# Mutating a nanobody against a bacterial pilus assembly protein

The target, a bacterial pilus assembly protein: MQKTIIDSGPLIALFDGSDKYHNKVLNFIKSYKGKLITSWPVITEVSHMLDFNLQVQIDFLKWCEMGGIEVYNITQDEISNIRIMMEKYIDIPMDLANGTLMYIANKEKIKNIVSIDSDFDIYITLKKQSLNNLLKKT

The starting nanobody, numbered sequentially along the chain: EVQLVESGGGLVQTGGSLRLSCTASGSISNFIRMGWYRQVPGTQYELVAGILLSGVTNYEDSVKGRFTISRDNAKNTLYLQMNSLKPEDTGMYYCAGLLGRPELFSWGQGTQVTVSS

Predicted structure:
């Protein structure tokens, strides 16, 4: 069972048909047969970027509810791990959403990401490798 | 596994109209997003028109005012009404939809639309 982290950019592109990455993300989704995993900070970013139409925001949340993506639950005792990582990458920087995704990747030993953000080429997992961005291969 | 089947394509003169239909093997309410995509051979797919479960629609700029996407949940069918057709509308038209688990996406076999001058 393949697990892949998904960032805000692809999710926005999927729900905004005018986004220039819409077709590229659609092509990835057509053939993907695993779990897509994200975090609540990413959900918040997507919802904010879809604020041009509240019904689109609601449809996005409904899709999450239907199992389109799995929202990873980060607890209060895990915040320090994310903060320390954000401190490590202060000069890039690493925002909270990216920090939560890198934390999940380390915790769940996930190697793959779907992202438009090139900063994920820079971030290194505990196994000393960057995540493999599946969107670049499409 | 949900299957989508398109129909209603054909040959039509410039200025004419066609109505495409897409019938689902399961309930179309299981799709959070459905749409019509088209491809001219040798090009990428482009979204022509989309409709969300809520009913919110979006259209590619070149078809706004000429094409109308709609759905009939009772008939389990997605429609694309295409008016004032132009030669550049020629292509293979696909019905597609975004689902939840276990299958995220379903894509039809396509129906050919040819607009002659």
């Amino acid at each position: 069972m393949q697990k892949t982290i998904i960032d805000s950019g692809p999710l926005i592109a999927l729900f905004d048909g005018s986004d220039k990455y819409h077709n590229k993300v659609l092509n990835f989704i057509k053939s993907y047969k695993g779990k897509l995993i994200t975090s609540w900070p990413v959900i918040t970013e997507v919802s904010h970027m879809l604020d041009f139409n509240l019904q689109v925001q609601i449809d996005f949340l409904k899709w999450c509810e239907m199992g389109g993506i799995e929202v990873y639950n980060i607890t209060q005792d895990e915040i320090s791990n994310i903060r320390i990582m954000m401190e490590k990458y202060i000069d890039i920087p690493m925002d909270l959403a990216n920090g939560t995704l890198m934390y999940i990747a380390n915790k769940e030993k996930i190697k793959n990401i779907v992202s438009i953000d090139s900063d994920f080429d820079i971030y290194i997992t505990l196994k000393k490798q960057s995540l493999n961005n599946l969107l670049k291969k499409t | 596994e949900v299957q989508l089947v398109e129909s209603g394509g054909g040959l039509v003169q410039t200025g004419g109209s066609l109505r495409l239909s897409c019938t689902a093997s399961g309930s179309i309410s299981n799709f959070i997003r459905m749409g019509w995509y088209r491809q001219v051979p040798g090009t990428q797919y482009e979204l022509v028109a989309g409709i969300l479960l809520s009913g919110v629609t979006n259209y590619e700029d070149s078809v706004k005012g000429r094409f109308t996407i709609s759905r009939d949940n009772a008939k389990n069918t997605l429609y694309l009404q295409m008016n004032s057709l132009k030669p550049e509308d020629t292509g293979m038209y696909y019905c597609a939809g975004l689902l939840g688990r276990p299958e995220l996406f379903s894509w039809g076999q396509g129906t050919q639309v040819t607009v002659s001058s």

Every structure and outcome here is a model prediction rather than an experimental result.

## Serine 54 to alanine

Problem: Does predicted binding get worse or better with this mutation?

Solution: Much worse, most likely. In the nanobody's CDR2 loop, Ser54 rests against target Gln55 and hydrogen-bonds to Asp59. Alanine lacks the hydroxyl, and the mutant cannot be placed reliably on the target, suggesting that this bond is an anchor. Serine stays.

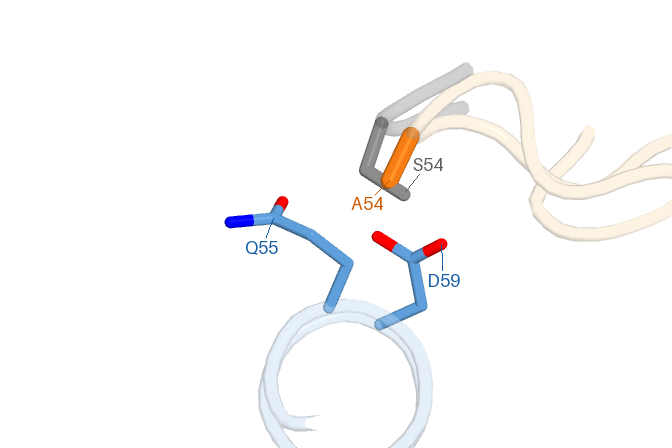
Serine 54 to alanine beside target Gln55 and Asp59, with the old side chain gray, the new one orange and target residues blue. Only one of the repeated predictions is pictured each time, with dashes for its possible hydrogen bonds; some don't hold up in repeat predictions, and the text doesn't count them.

## Arginine 33 to methionine

Problem: Which better describes this mutant's predicted binding: stronger than the current lead's, or weaker?

Solution: Stronger. Arg33, in CDR1, lies against target His22, whereas methionine contacts Phe15. A flexible, nonpolar side chain probably suits that aromatic surface better than a charged one. This mutant becomes the current lead.

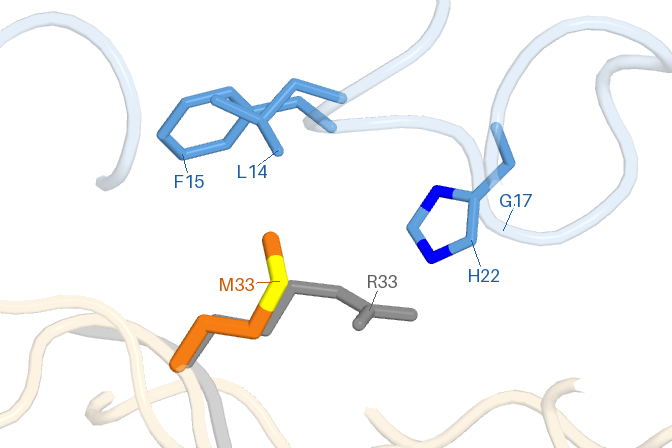
Arginine 33 to methionine, with target Leu14, Phe15, Gly17 and His22.

## Leucine 52 to phenylalanine

Problem: Is this a neutral change for predicted binding?

Solution: No, it's beneficial. Leu52, in CDR2, touches target Val56 and Asp59. Phenylalanine keeps both and reaches Phe15, plausibly filling the space better.

Elsewhere, the nanobody's Trp107 gains target Leu26, its Ile32 and Met33 lose Phe15, and its Arg101 loses a backbone hydrogen bond to Met66. Phe52 joins Met33 in the current lead.

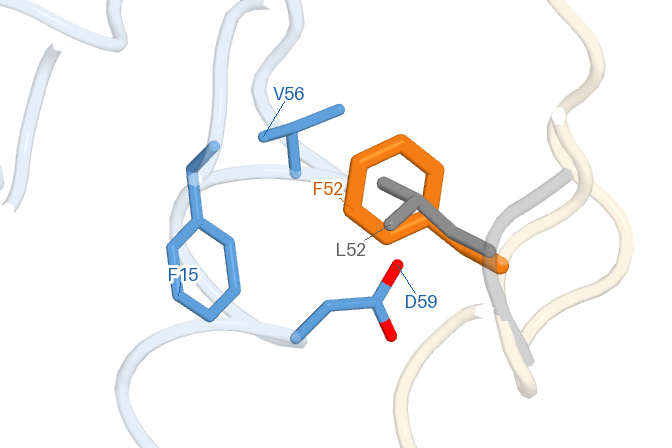
Leucine 52 to phenylalanine, with target Phe15, Val56 and Asp59.

## Phenylalanine 105 to lysine

Problem: Is this mutation expected to enhance or reduce affinity?

Solution: It is expected to reduce it sharply. Phe105, in CDR3, covers Leu26, Ile29 and Lys30 on a target helix, while lysine finds no lasting contact. Neighboring CDR3 residues gain and lose contacts, but the likely cost is removing a hydrophobic ring from a largely nonpolar patch. Phenylalanine stays.

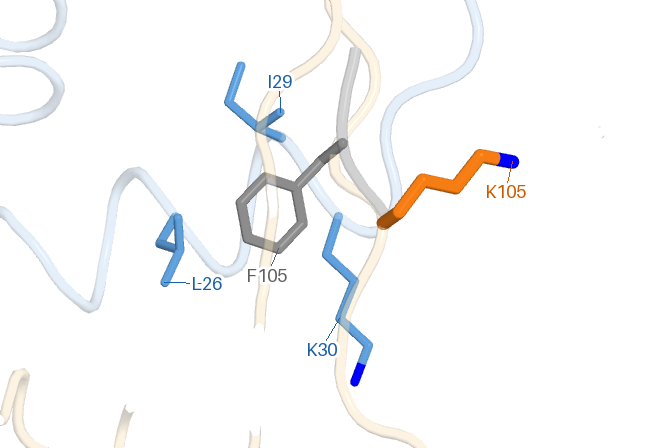
Phenylalanine 105 to lysine, with target Leu26, Ile29 and Lys30.

## Arginine 101 to glycine

Problem: Would you classify this mutant's predicted effect as affinity-enhancing, affinity-reducing or neutral?

Solution: It is predicted to be affinity-enhancing. Arg101, in CDR3, leans on target Gly67, and glycine makes no persistent contact. The contacts don't explain the gain, though glycine may let the loop bend more comfortably. The current lead takes on Gly101.

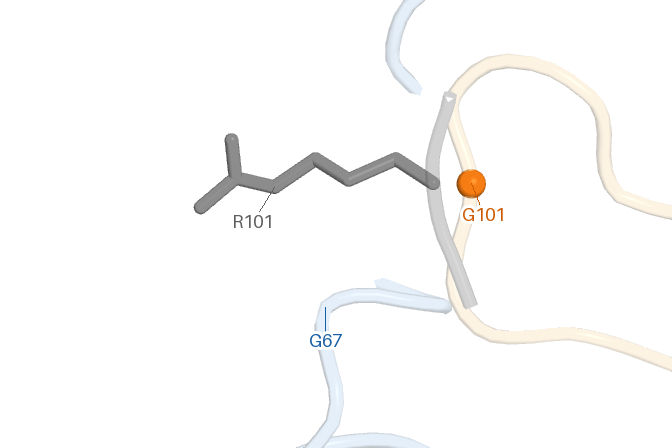
Arginine 101 to glycine, with target Gly67.

## Phenylalanine 105 to serine

Problem: Would this mutant be expected to bind less well than the current lead?

Solution: Yes, far weaker binding is predicted. Serine retains target Lys30 but loses Leu26 and Ile29, and the salt bridge from nanobody Glu103 to target Lys33 disappears. Despite new contacts elsewhere, a small polar residue seems a poor substitute for the ring. The current lead is unchanged.

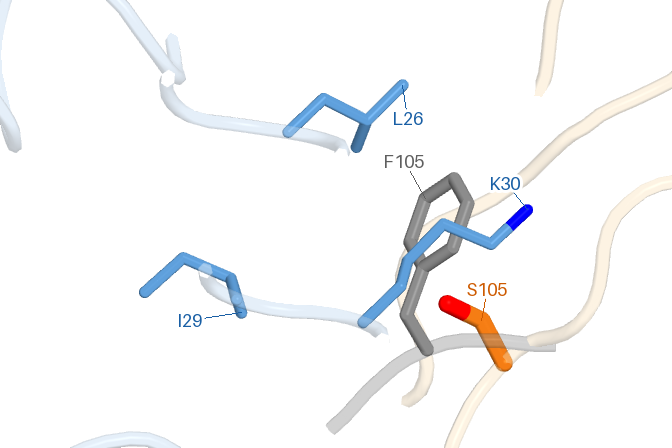
Phenylalanine 105 to serine, with target Leu26, Ile29 and Lys30.

## Glycine 100 to methionine

Problem: Does binding get worse or better in the prediction for this mutant?

Solution: Much worse. Gly100, in CDR3, only brushes target Trp63, Met66, Gly67 and Gly68. Methionine settles against Met66, while the nanobody's Ile32 loses that same partner. The new side chain may crowd the site or restrict the loop's shape. Glycine stays.

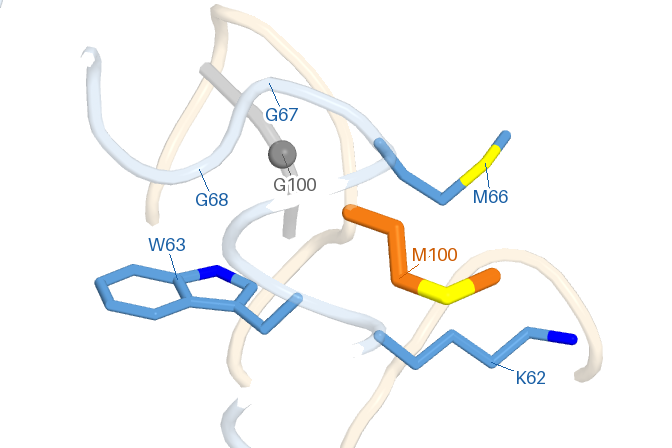
Glycine 100 to methionine, with target Lys62, Trp63, Met66, Gly67 and Gly68.

## Leucine 98 to arginine

Problem: Is this mutant modelled as a stronger binder than the current lead, or a weaker one?

Solution: A far weaker one. Leu98, in CDR3, nestles against target Leu14, Phe15 and Trp63. With arginine, no convincing binding position emerges. A long, charged side chain probably fits badly in this hydrophobic cluster, and the mutation is dropped.

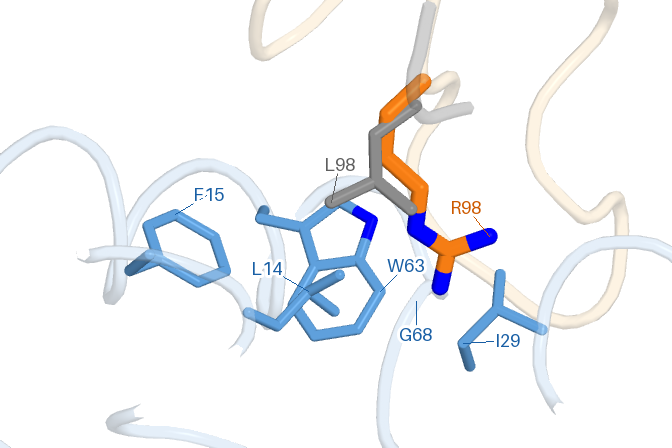
Leucine 98 to arginine, with the mutant laid onto the earlier design's pose near target Leu14, Phe15, Ile29, Trp63 and Gly68.

## Glutamate 103 to phenylalanine

Problem: Is this mutation neutral as far as predicted binding goes?

Solution: Yes, about neutral. Glu103, in CDR3, forms a salt bridge with Lys33 in a target loop. Phenylalanine still lies against that lysine but cannot pair with its charge. Either the bridge contributes little or the ring's packing compensates. The current lead keeps glutamate.

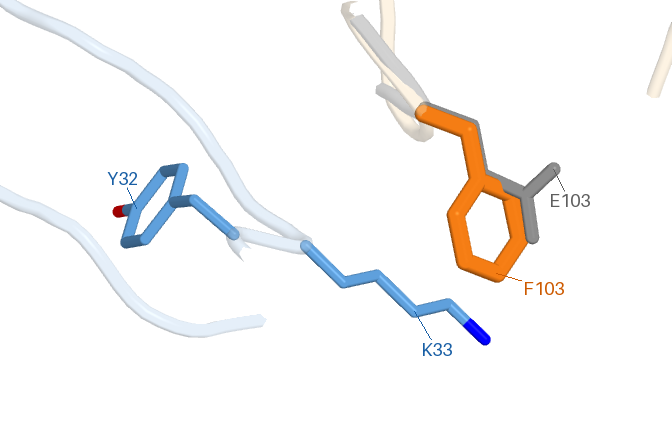
Glutamate 103 to phenylalanine, with target Tyr32 and Lys33.

## Asparagine 30 to aspartate

Problem: Is this change expected to be affinity-enhancing or affinity-reducing?

Solution: It is expected to be neither. Asn30, in CDR1, just grazes target Met66, as does the similarly shaped aspartate. The added charge seems to matter little at the interface's edge. Asparagine stays.

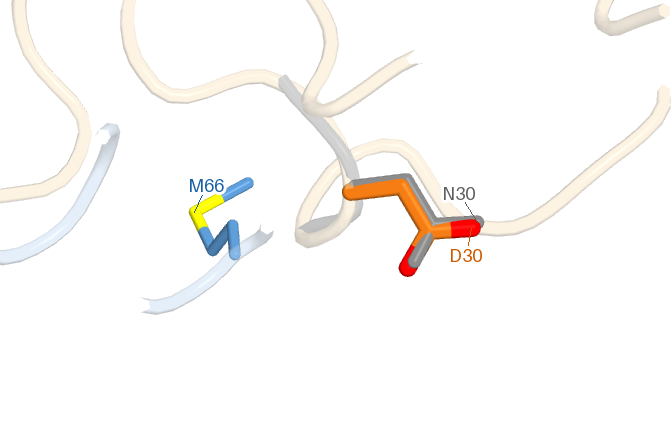
Asparagine 30 to aspartate, with target Met66.

## Leucine 98 to tyrosine

Problem: How would you classify the predicted effect on affinity: enhancing, reducing or neutral?

Solution: Strongly reducing. Tyrosine keeps target Phe15 but trades Leu14 and Trp63 for Asp59, and the nanobody shifts on the target. Its Met33, Leu47 and Trp107 lose target Leu14, Gly17 and Leu26, respectively. The hydroxyl-tipped ring is probably too bulky for this site. Leucine stays.

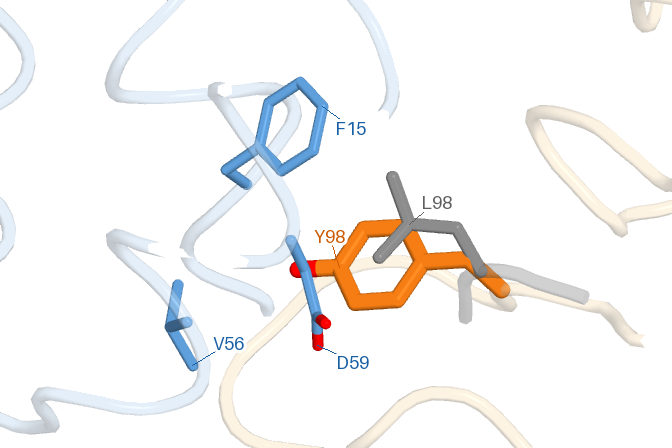
Leucine 98 to tyrosine, with the old nanobody laid onto the new pose near target Phe15, Val56 and Asp59.

## Phenylalanine 105 to glutamine

Problem: Is this mutant predicted to bind less well than the current lead?

Solution: Yes, much weaker binding is predicted. Glutamine touches the same target residues as phenylalanine, Leu26, Ile29 and Lys30, so the contacts alone don't explain the loss. Taken with lysine and serine, it suggests that this patch needs a broad hydrophobic face over it. Phenylalanine is retained.

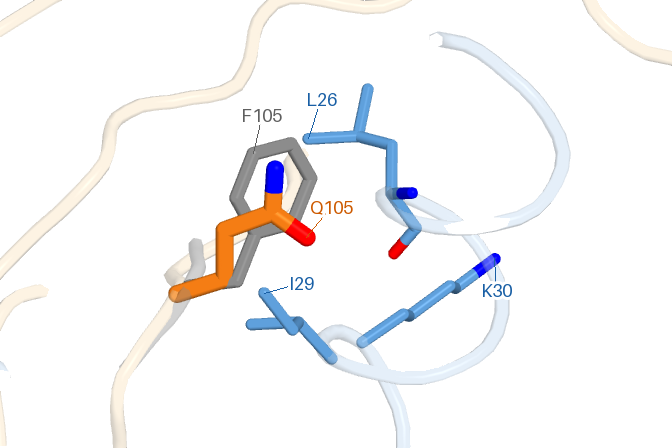
Phenylalanine 105 to glutamine, with target Leu26, Ile29 and Lys30.

## Leucine 98 to valine

Problem: Does predicted binding get worse or better here?

Solution: Most likely neither. Valine holds on to target Trp63 but loses Leu14 and Phe15, and the nanobody's Trp107 loses Leu26. Set beside arginine and tyrosine, this suggests that staying compact and nonpolar matters more than making every contact. The current lead keeps leucine.

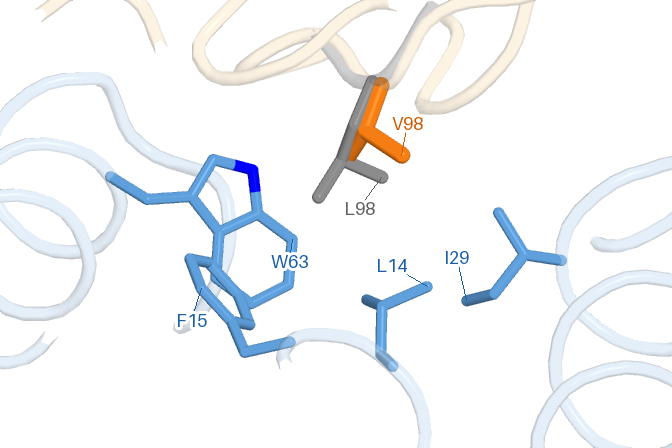
Leucine 98 to valine, with target Leu14, Phe15, Ile29 and Trp63.

## Proline 102 to isoleucine

Problem: Is this mutant predicted to be a stronger binder than the current lead, or a weaker one?

Solution: Neither; predicted binding is about equal. Pro102, in CDR3, skims target Tyr32, Lys33 and Gly34. Isoleucine contacts Met1, Lys33 and Gly34, and forms a backbone hydrogen bond with Gly34. The nanobody's Gly101 adds another with target Gly67. Losing proline's rigidity may offset these gains. Proline stays.

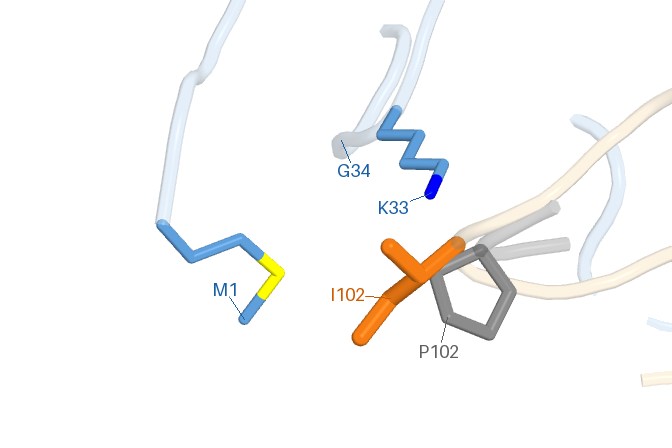
Proline 102 to isoleucine, with target Met1, Lys33 and Gly34.

## Leucine 99 to isoleucine

Problem: Is this swap neutral for predicted binding?

Solution: No, it's detrimental. Both leucine and isoleucine at this CDR3 position hydrogen-bond to target Trp63 through their backbone, so the contacts offer no explanation. Isoleucine branches closer to the backbone, which may strain the loop. Leucine stays.

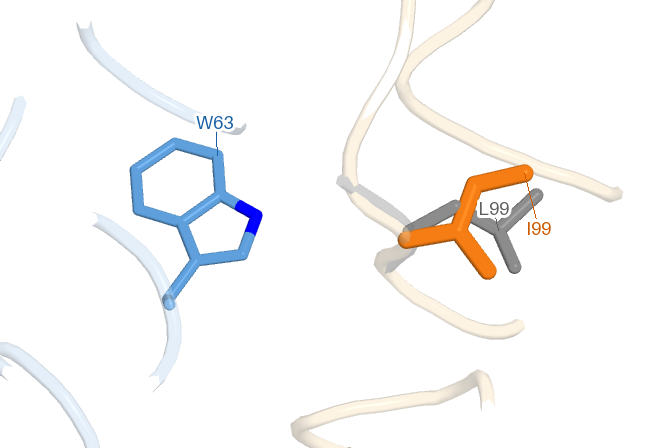
Leucine 99 to isoleucine, with target Trp63.

## The best design

The best design carries three mutations: arginine 33 to methionine, leucine 52 to phenylalanine and arginine 101 to glycine. It is predicted to bind far better than the starting nanobody, with a confidently modelled interface.

Its sequence: EVQLVESGGGLVQTGGSLRLSCTASGSISNFIMMGWYRQVPGTQYELVAGIFLSGVTNYEDSVKGRFTISRDNAKNTLYLQMNSLKPEDTGMYYCAGLLGGPELFSWGQGTQVTVSS

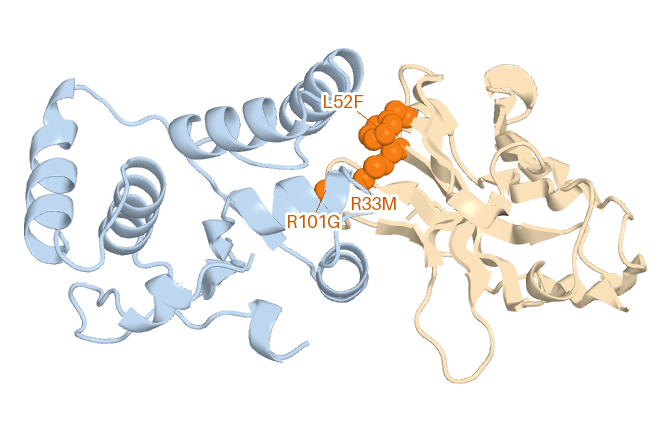
The whole final complex, with the target pale blue, the nanobody pale orange and side chains that differ from the start as orange spheres.

## What this target wants from a binder

The predictions favor nonpolar side chains on two helical patches. Around target Leu14, Phe15 and Trp63, they favor the nanobody's Met33, Phe52 and a compact aliphatic residue, leucine or valine, at position 98. Over target Leu26, Ile29 and Lys30, they favor Phe105. The nanobody's Ile32 adds to the first patch and its Leu104 and Trp107 to the second, though these three are untested.

Among polar contacts, the predictions favor keeping the nanobody's Ser54 hydroxyl for target Asp59. Its framework residues Tyr37 and Tyr45, also untested, hydrogen-bond to target His22 and Asn23. In CDR3, leucine is preferred at 99 and glycine at 100 and 101, while the mutations at 102 and 103, like the one at 30 in CDR1, make little difference.

For predicted binding, avoid removing the hydroxyl at nanobody position 54, putting bulk or charge at 98, isoleucine at 99, a large side chain at 100, or a polar residue at 105.